Interviewer: A lysine beside a glycine-rich loop stands out at this site on shikimate kinase from Rhodobacterales.

The target is MKQVLKKPVTVVGMMGAGKSAVGKALATRLGVPFLDSDAEIEAAANMTIAEVFQRDGEAFFRDREAEVIARLLSTGPIVLSTGGGAFLAERNRDAISAAGVSLWLRADLDLLWQRVRHKTTRPLLRTADPKKTLAEIYAARQPIYALADLVADADPKYSISDMAAHVIDVLKTRPDVLEEV

The starting minibinder is MTPAEYVKNAGKSDEGAKDFLALIVELEKDPEFIDEIIFLFKEAVKEVAGNEKRFRAATSLLMHFLDKALD

Structure prediction before any mutation:
Amino acid sequence: MKQVLKKPVTVVGMMGAGKSAVGKALATRLGVPFLDSDAEIEAAANMTIAEVFQRDGEAFFRDREAEVIARLLSTGPIVLSTGGGAFLAERNRDAISAAGVSLWLRADLDLLWQRVRHKTTRPLLRTADPKKTLAEIYAARQPIYALADLVADADPKYSISDMAAHVIDVLKTRPDVLEEV
Amino acid sequence: MTPAEYVKNAGKSDEGAKDFLALIVELEKDPEFIDEIIFLFKEAVKEVAGNEKRFRAATSLLMHFLDKALD
Repeated sequence: MKQVLKKPVTVVGMMGAGKSAVGKALATRLGVPFLDSDAEIEAAANMTIAEVFQRDGEAFFRDREAEVIARLLSTGPIVLSTGGGAFLAERNRDAISAAGVSLWLRADLDLLWQRVRHKTTRPLLRTADPKKTLAEIYAARQPIYALADLVADADPKYSISDMAAHVIDVLKTRPDVLEEV
Repeated sequence: MTPAEYVKNAGKSDEGAKDFLALIVELEKDPEFIDEIIFLFKEAVKEVAGNEKRFRAATSLLMHFLDKALD
């Protein structure tokens, strides 16, 4: 059976969930673009996001972020990745759900830690417990990600390819978003 | 000035908060400093309650960077 994406899918989740890797694999399988709102913001501003924060402040950045997200959602069926904090804003959640779906890549804290710990290979941390830091972020962010339209549970046994296939199975519960032909 | 001193000064004045944000901007340019970014985030989050104005932009930017770098 062939799947045709009819509406944008925005992938959200904690650091360590594999948003970019799974999002790119998903886009490849569905034959649609993978777009990154941060990259589009930087291109439009001709500066990095950090430079925008420094020059113009967070409120300006969040307004531009919302404008770029809305524009990308209007370009047709895509897989969209957003930067940190974008999903915290109700206007962005509303725009995403109106145009298509948000999909939470949900992973247990231990799985997230397993993936994140390997990216902090220089253990000159000046204070104690980076897993505790991850746990605090997790506790603060999980209620927001739970507002996503759909959820796909990660599993330590899944490859990126396995996870993308699992996401497709979840998307099949929304035939207005993913049509089987 | 040490990373810890930047965080302390950020809590004391608007100039200190501006300097802290500028440090984060410079650290983002070099991925070798991911551990310093993690440290700064941890310290800033401790201070944000009771001083949100001075730490909001910095914690937001640090979290944004961590989310991107740690995927």

What meets that lysine?

Designer: Target Lys19 pairs with binder Asp67, on helix 4. Structures and outcomes alike are computed here, not measured.

Interviewer: Take binder Glu36Met + Leu61Phe. Glu36, on helix 3, has no steady partner; Leu61, on helix 4, rests on target Ala50 and Phe53. Is predicted binding lower or higher?

Designer: Lower. The mutant has no reliable placement. The ring may fit poorly, but the changes can't be separated.

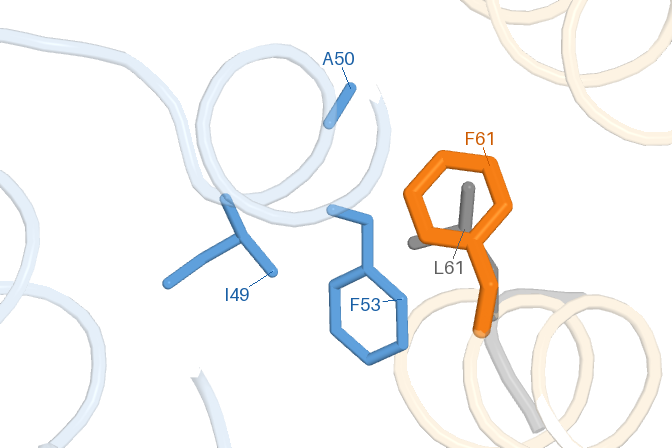
Leu61Phe near target Ile49, Ala50 and Phe53, with the old side chain gray, the new orange and target residues blue. Dashes in these pictures mark polar contacts in a single prediction; the text follows the consensus of the predictions, so the two can differ.

Interviewer: In Lys29Met + Ile38Leu, Lys29 on helix 2 grazes target Glu51, and Ile38 on helix 3 leans on target Leu125. A better predicted binder than the running best?

Designer: No, a far poorer one. Its position is uncertain; lost charge or altered branching could be responsible.

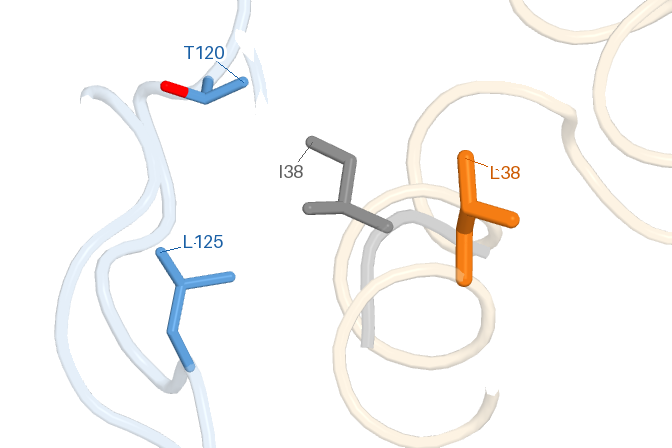
Ile38Leu, overlaid on the earlier pose, near target Thr120 and Leu125.

Interviewer: Asp67 bridges to target Lys19 and hydrogen-bonds to the Gly84 backbone. Is Asp67Glu deleterious?

Designer: Yes, severely, in the prediction. No dependable pose emerges. Perhaps the extra methylene misplaces the carboxylate in this setting.

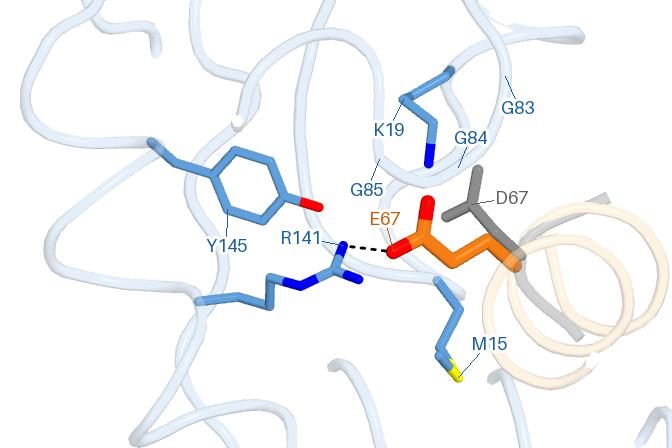
Asp67Glu near target Met15, Lys19, Gly84 and Arg141.

Interviewer: Val25, on helix 2, touches target Ala50 and Gln54; Arg56, on helix 4, pairs with target Glu58. Where does Val25Thr + Arg56Ala take binding?

Designer: Much lower, as modelled, with no settled pose. Making a greasy contact polar or removing the salt bridge could each hurt.

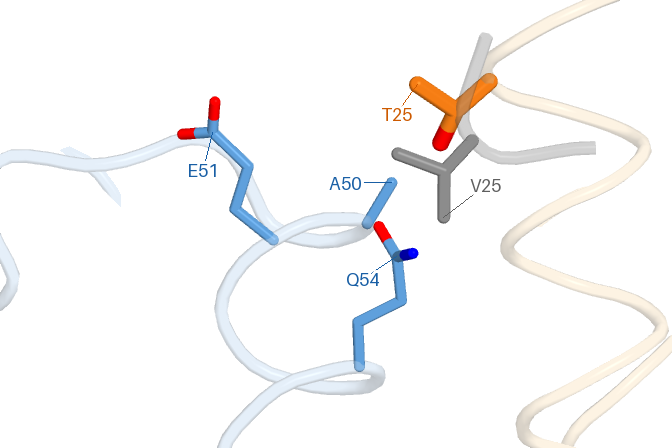
Val25Thr near target Ala50, Glu51 and Gln54.

Interviewer: Does Phe39Tyr + Arg56His beat the running best? Phe39, on helix 3, only brushes target Thr127, and Arg56 has its Glu58 bridge.

Designer: No, it is predicted to be poorer, and its placement is unreliable. Histidine is shorter and mostly uncharged. Both mutants lacking Arg56 suffer, suggesting the bridge matters, though neither isolates it.

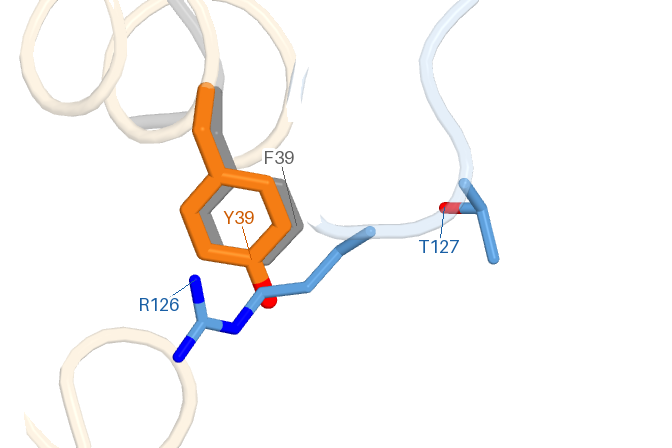
Phe39Tyr near target Arg126 and Thr127.

Interviewer: Phe33, on helix 3, makes no lasting target contact. Is Phe33Lys harmful?

Designer: No, it is predicted to be advantageous and becomes the running best. Lysine has no steady partner either. Binder Leu61 gains target Ile49 and binder Asp71 gains Lys19, so the benefit looks indirect.

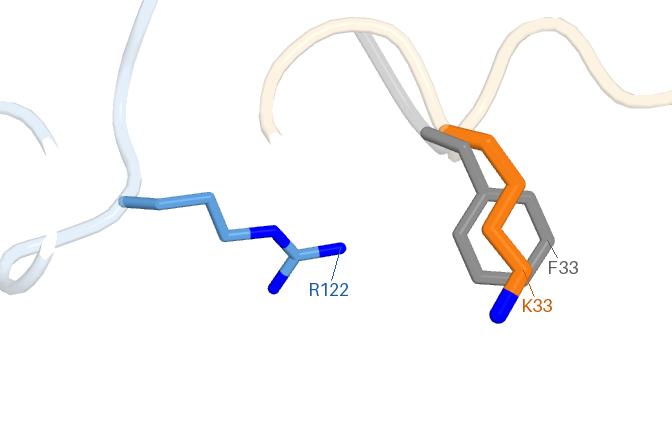
Phe33Lys near target Arg122.

Interviewer: With Lys33 in place, Asp67 still holds target Lys19 and Gly84. Does Asp67Glu raise or lower binding here?

Designer: It lowers predicted binding. Glutamate keeps Gly84 and touches Met15, but pairs with target Arg141 instead of Lys19. Binder Asp35, Leu61 and His64 each lose a contact, so the longer reach may disturb this pose.

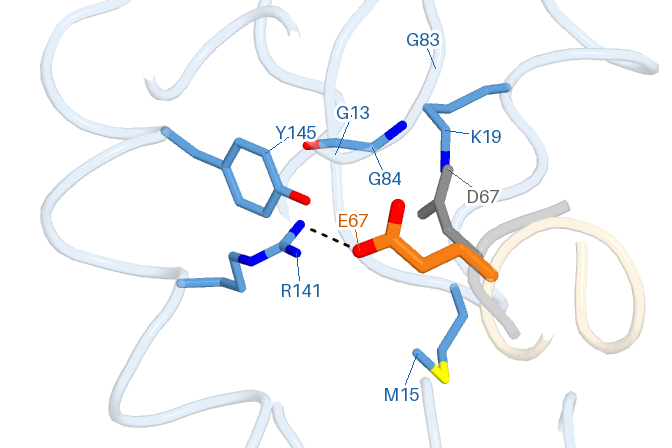
Asp67Glu near target Met15, Lys19, Gly84 and Arg141.

Interviewer: Met63, on helix 4, lies against target Ile137 and Arg141. Is Met63Gln a better binder?

Designer: No, far poorer by prediction. Glutamine hydrogen-bonds to Arg141 and touches Gly84, but leaves Ile137. A polar amide probably can't replace methionine's hydrophobic packing.

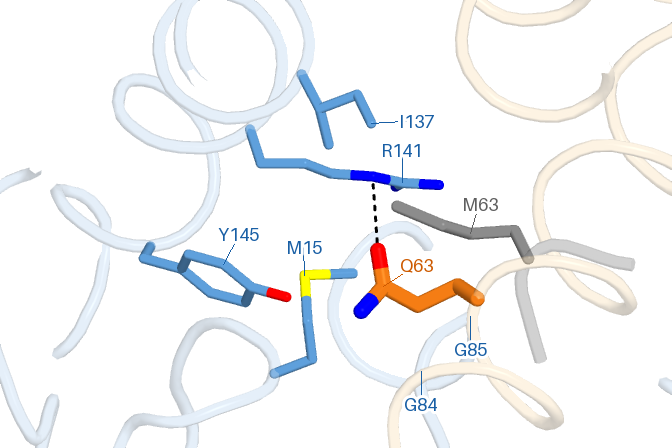
Met63Gln near target Gly84, Ile137 and Arg141.

Interviewer: Ala17, on helix 2, has no regular target contact. Is Ala17Phe deleterious?

Designer: No, the model favors it, and it joins the running best. The ring finds no partner, but the pose shifts: binder Lys18 and Leu21 reach target Gln54, Leu21 also meets Phe53, and binder Glu28 escapes the like charge of target Glu42. The added bulk may reseat the helix.

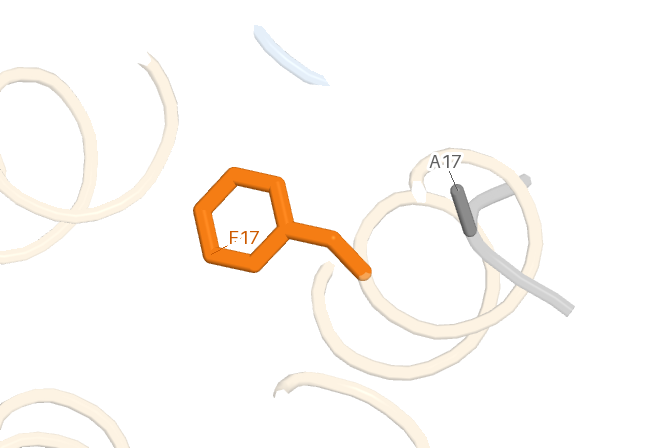
Ala17Phe, with no target residue close enough to draw.

Interviewer: Leu21 now sits on target Phe53 and Gln54. Is binding lower or higher after Leu21Tyr?

Designer: Lower, in the prediction. Tyrosine keeps both partners, but binder Lys18 loses Gln54 and binder Phe65 loses target Ala50. Despite gains elsewhere, the larger ring may unsettle its neighbors.

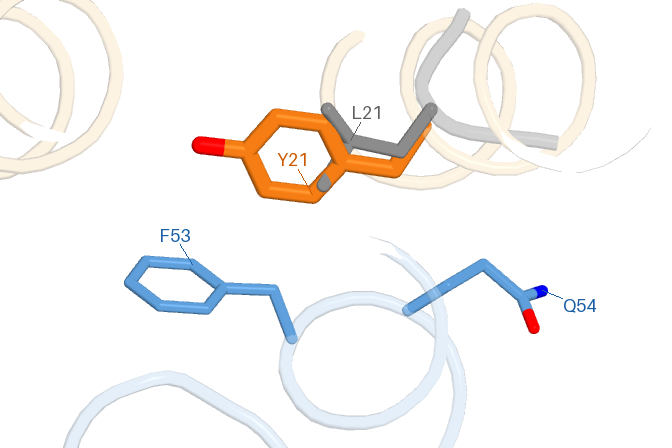
Leu21Tyr near target Phe53 and Gln54.

Interviewer: Here Phe39 touches target Leu124, while Asp67 touches Met15 and pairs with Lys19. How does Phe39Met + Asp67Glu compare with the running best?

Designer: It is the better predicted binder, and both changes stay. Met39 has no steady contact. Glu67 keeps both partners and hydrogen-bonds to the Gly84 backbone, though it nears the target's negative Asp38. The pose shifts, bringing binder Ser60 to target Phe53 and Glu58. Glutamate's fit may depend on its surroundings, but neither change can take sole credit.

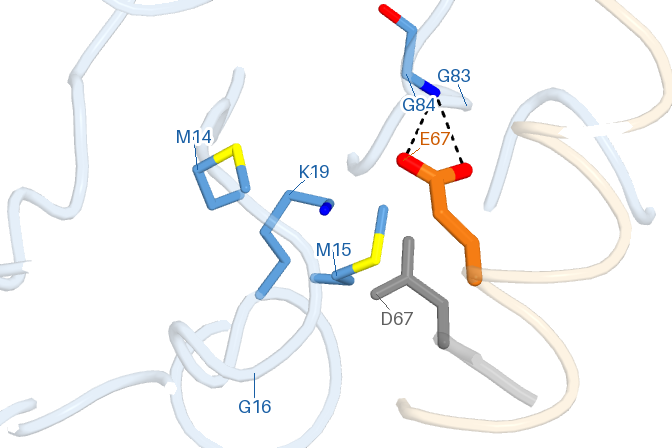
Asp67Glu near target Met15, Gly16, Lys19 and Gly84.

Interviewer: Asp35, on helix 3, pairs with target Arg122, and Glu67 with Lys19. Does Asp35Asn + Glu67Ala hurt?

Designer: No, it is predicted to be neutral, so the running best stands. Both salt bridges vanish: Asn35 rests on target Pro123 and Ala67 skims Met15. Relief from Asp38 repulsion might offset the losses.

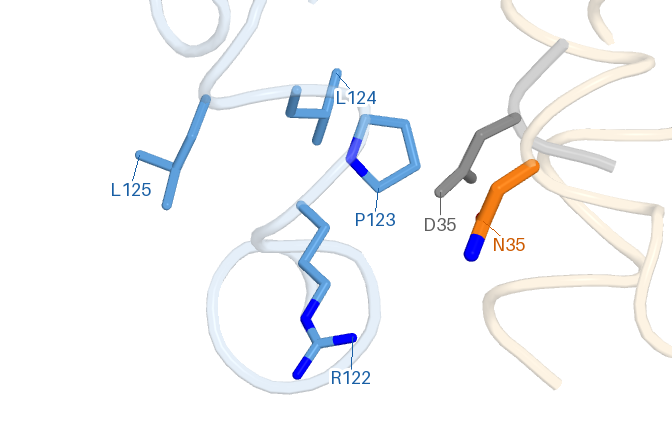
Asp35Asn near target Arg122, Pro123 and Leu124.

Interviewer: Phe65, on helix 4, contacts target Ala50. Which way does Phe65Tyr move binding?

Designer: Neither; the prediction is essentially the same. Tyrosine only grazes Ala50, suggesting that contact contributes little.

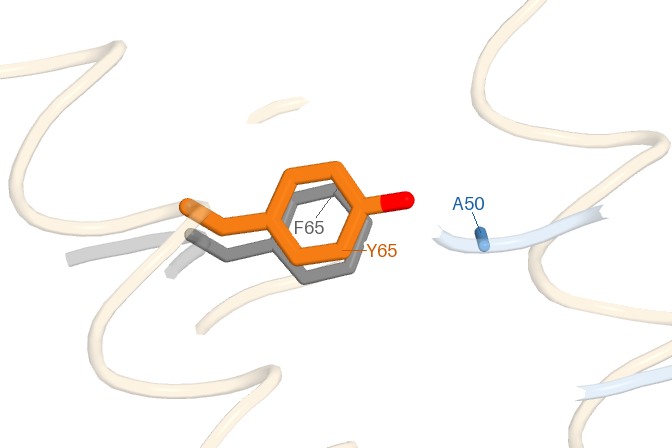
Phe65Tyr near target Ala50.

Interviewer: Glu36 still lacks a steady target partner. Does Glu36Asp improve on the running best?

Designer: No, they're on par as modelled. Aspartate keeps the charge and also stays unengaged, which probably explains it.

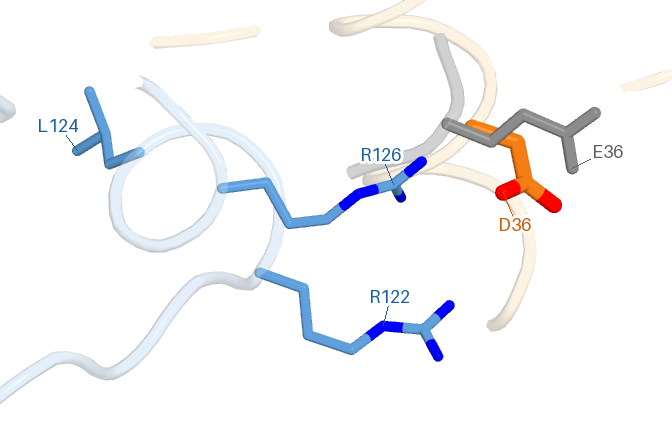
Glu36Asp near target Arg122, Leu124 and Arg126.

Interviewer: Is Phe65Met deleterious, replacing the ring against target Ala50?

Designer: No, it is computed to be neutral. Methionine makes only glancing contact, so a ring seems unnecessary.

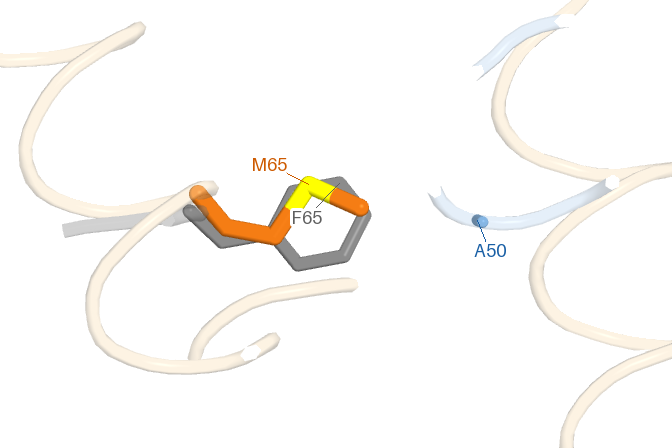
Phe65Met near target Ala50.

Interviewer: Leu61 rests on target Ala50 and Phe53. Is binding lower or higher with Leu61Phe alone?

Designer: Lower, by prediction. The ring adds target Ile49, but the pose shifts. Binder Thr59 and Ser60 gain hydrogen bonds to target Arg141, while binder Lys18, Asp35 and Ala57 lose contacts with Gln54, Arg122 and Glu58, respectively. The bulk probably displaces helix 4, consistent with the earlier Phe61 mutant.

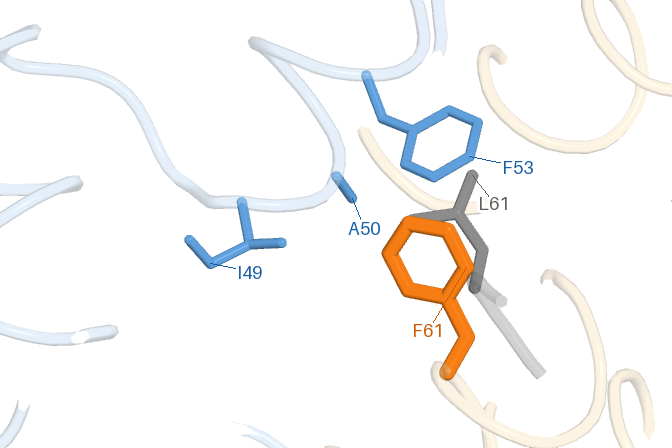
Leu61Phe near target Ile49, Ala50 and Phe53.

Interviewer: Which design comes out best overall?

Designer: The one carrying Ala17Phe + Phe33Lys + Phe39Met + Asp67Glu, predicted to bind far better than the start, with a confidently modelled interface.

Its sequence is MTPAEYVKNAGKSDEGFKDFLALIVELEKDPEKIDEIIMLFKEAVKEVAGNEKRFRAATSLLMHFLEKALD

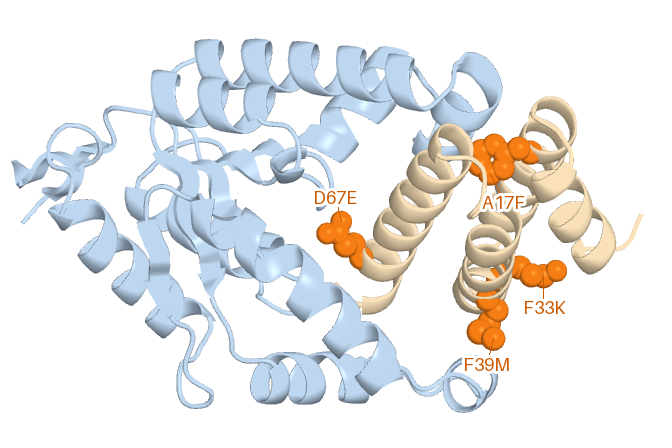
The final complex, target pale blue and binder pale orange, with side chains that differ from the start as orange spheres.

Interviewer: What does this target want from a binder?

Designer: The predictions favor an interface carried by helix 4, supported by helix 2. Binder Leu21, Val25 and Leu61 cover the target's Ala50 and Phe53 patch, and larger aromatics at 21 or 61 are best avoided. Position 63 favors methionine over a polar amide against target Ile137, while binder Leu66 and Leu70 cover target Met15.

Among polar contacts, binder Ser60 hydrogen-bonds to target Glu58 and Arg62, and binder Arg56 seems worth keeping opposite Glu58. An acid at 67 can pair with target Lys19, but its preferred length depends on context, and it can be dropped along with the acid at 35 at little predicted cost. Positions 36 and 65 tolerate similar side chains. Away from the interface, the predictions favor phenylalanine at 17 and lysine at 33, probably through how the binder sits.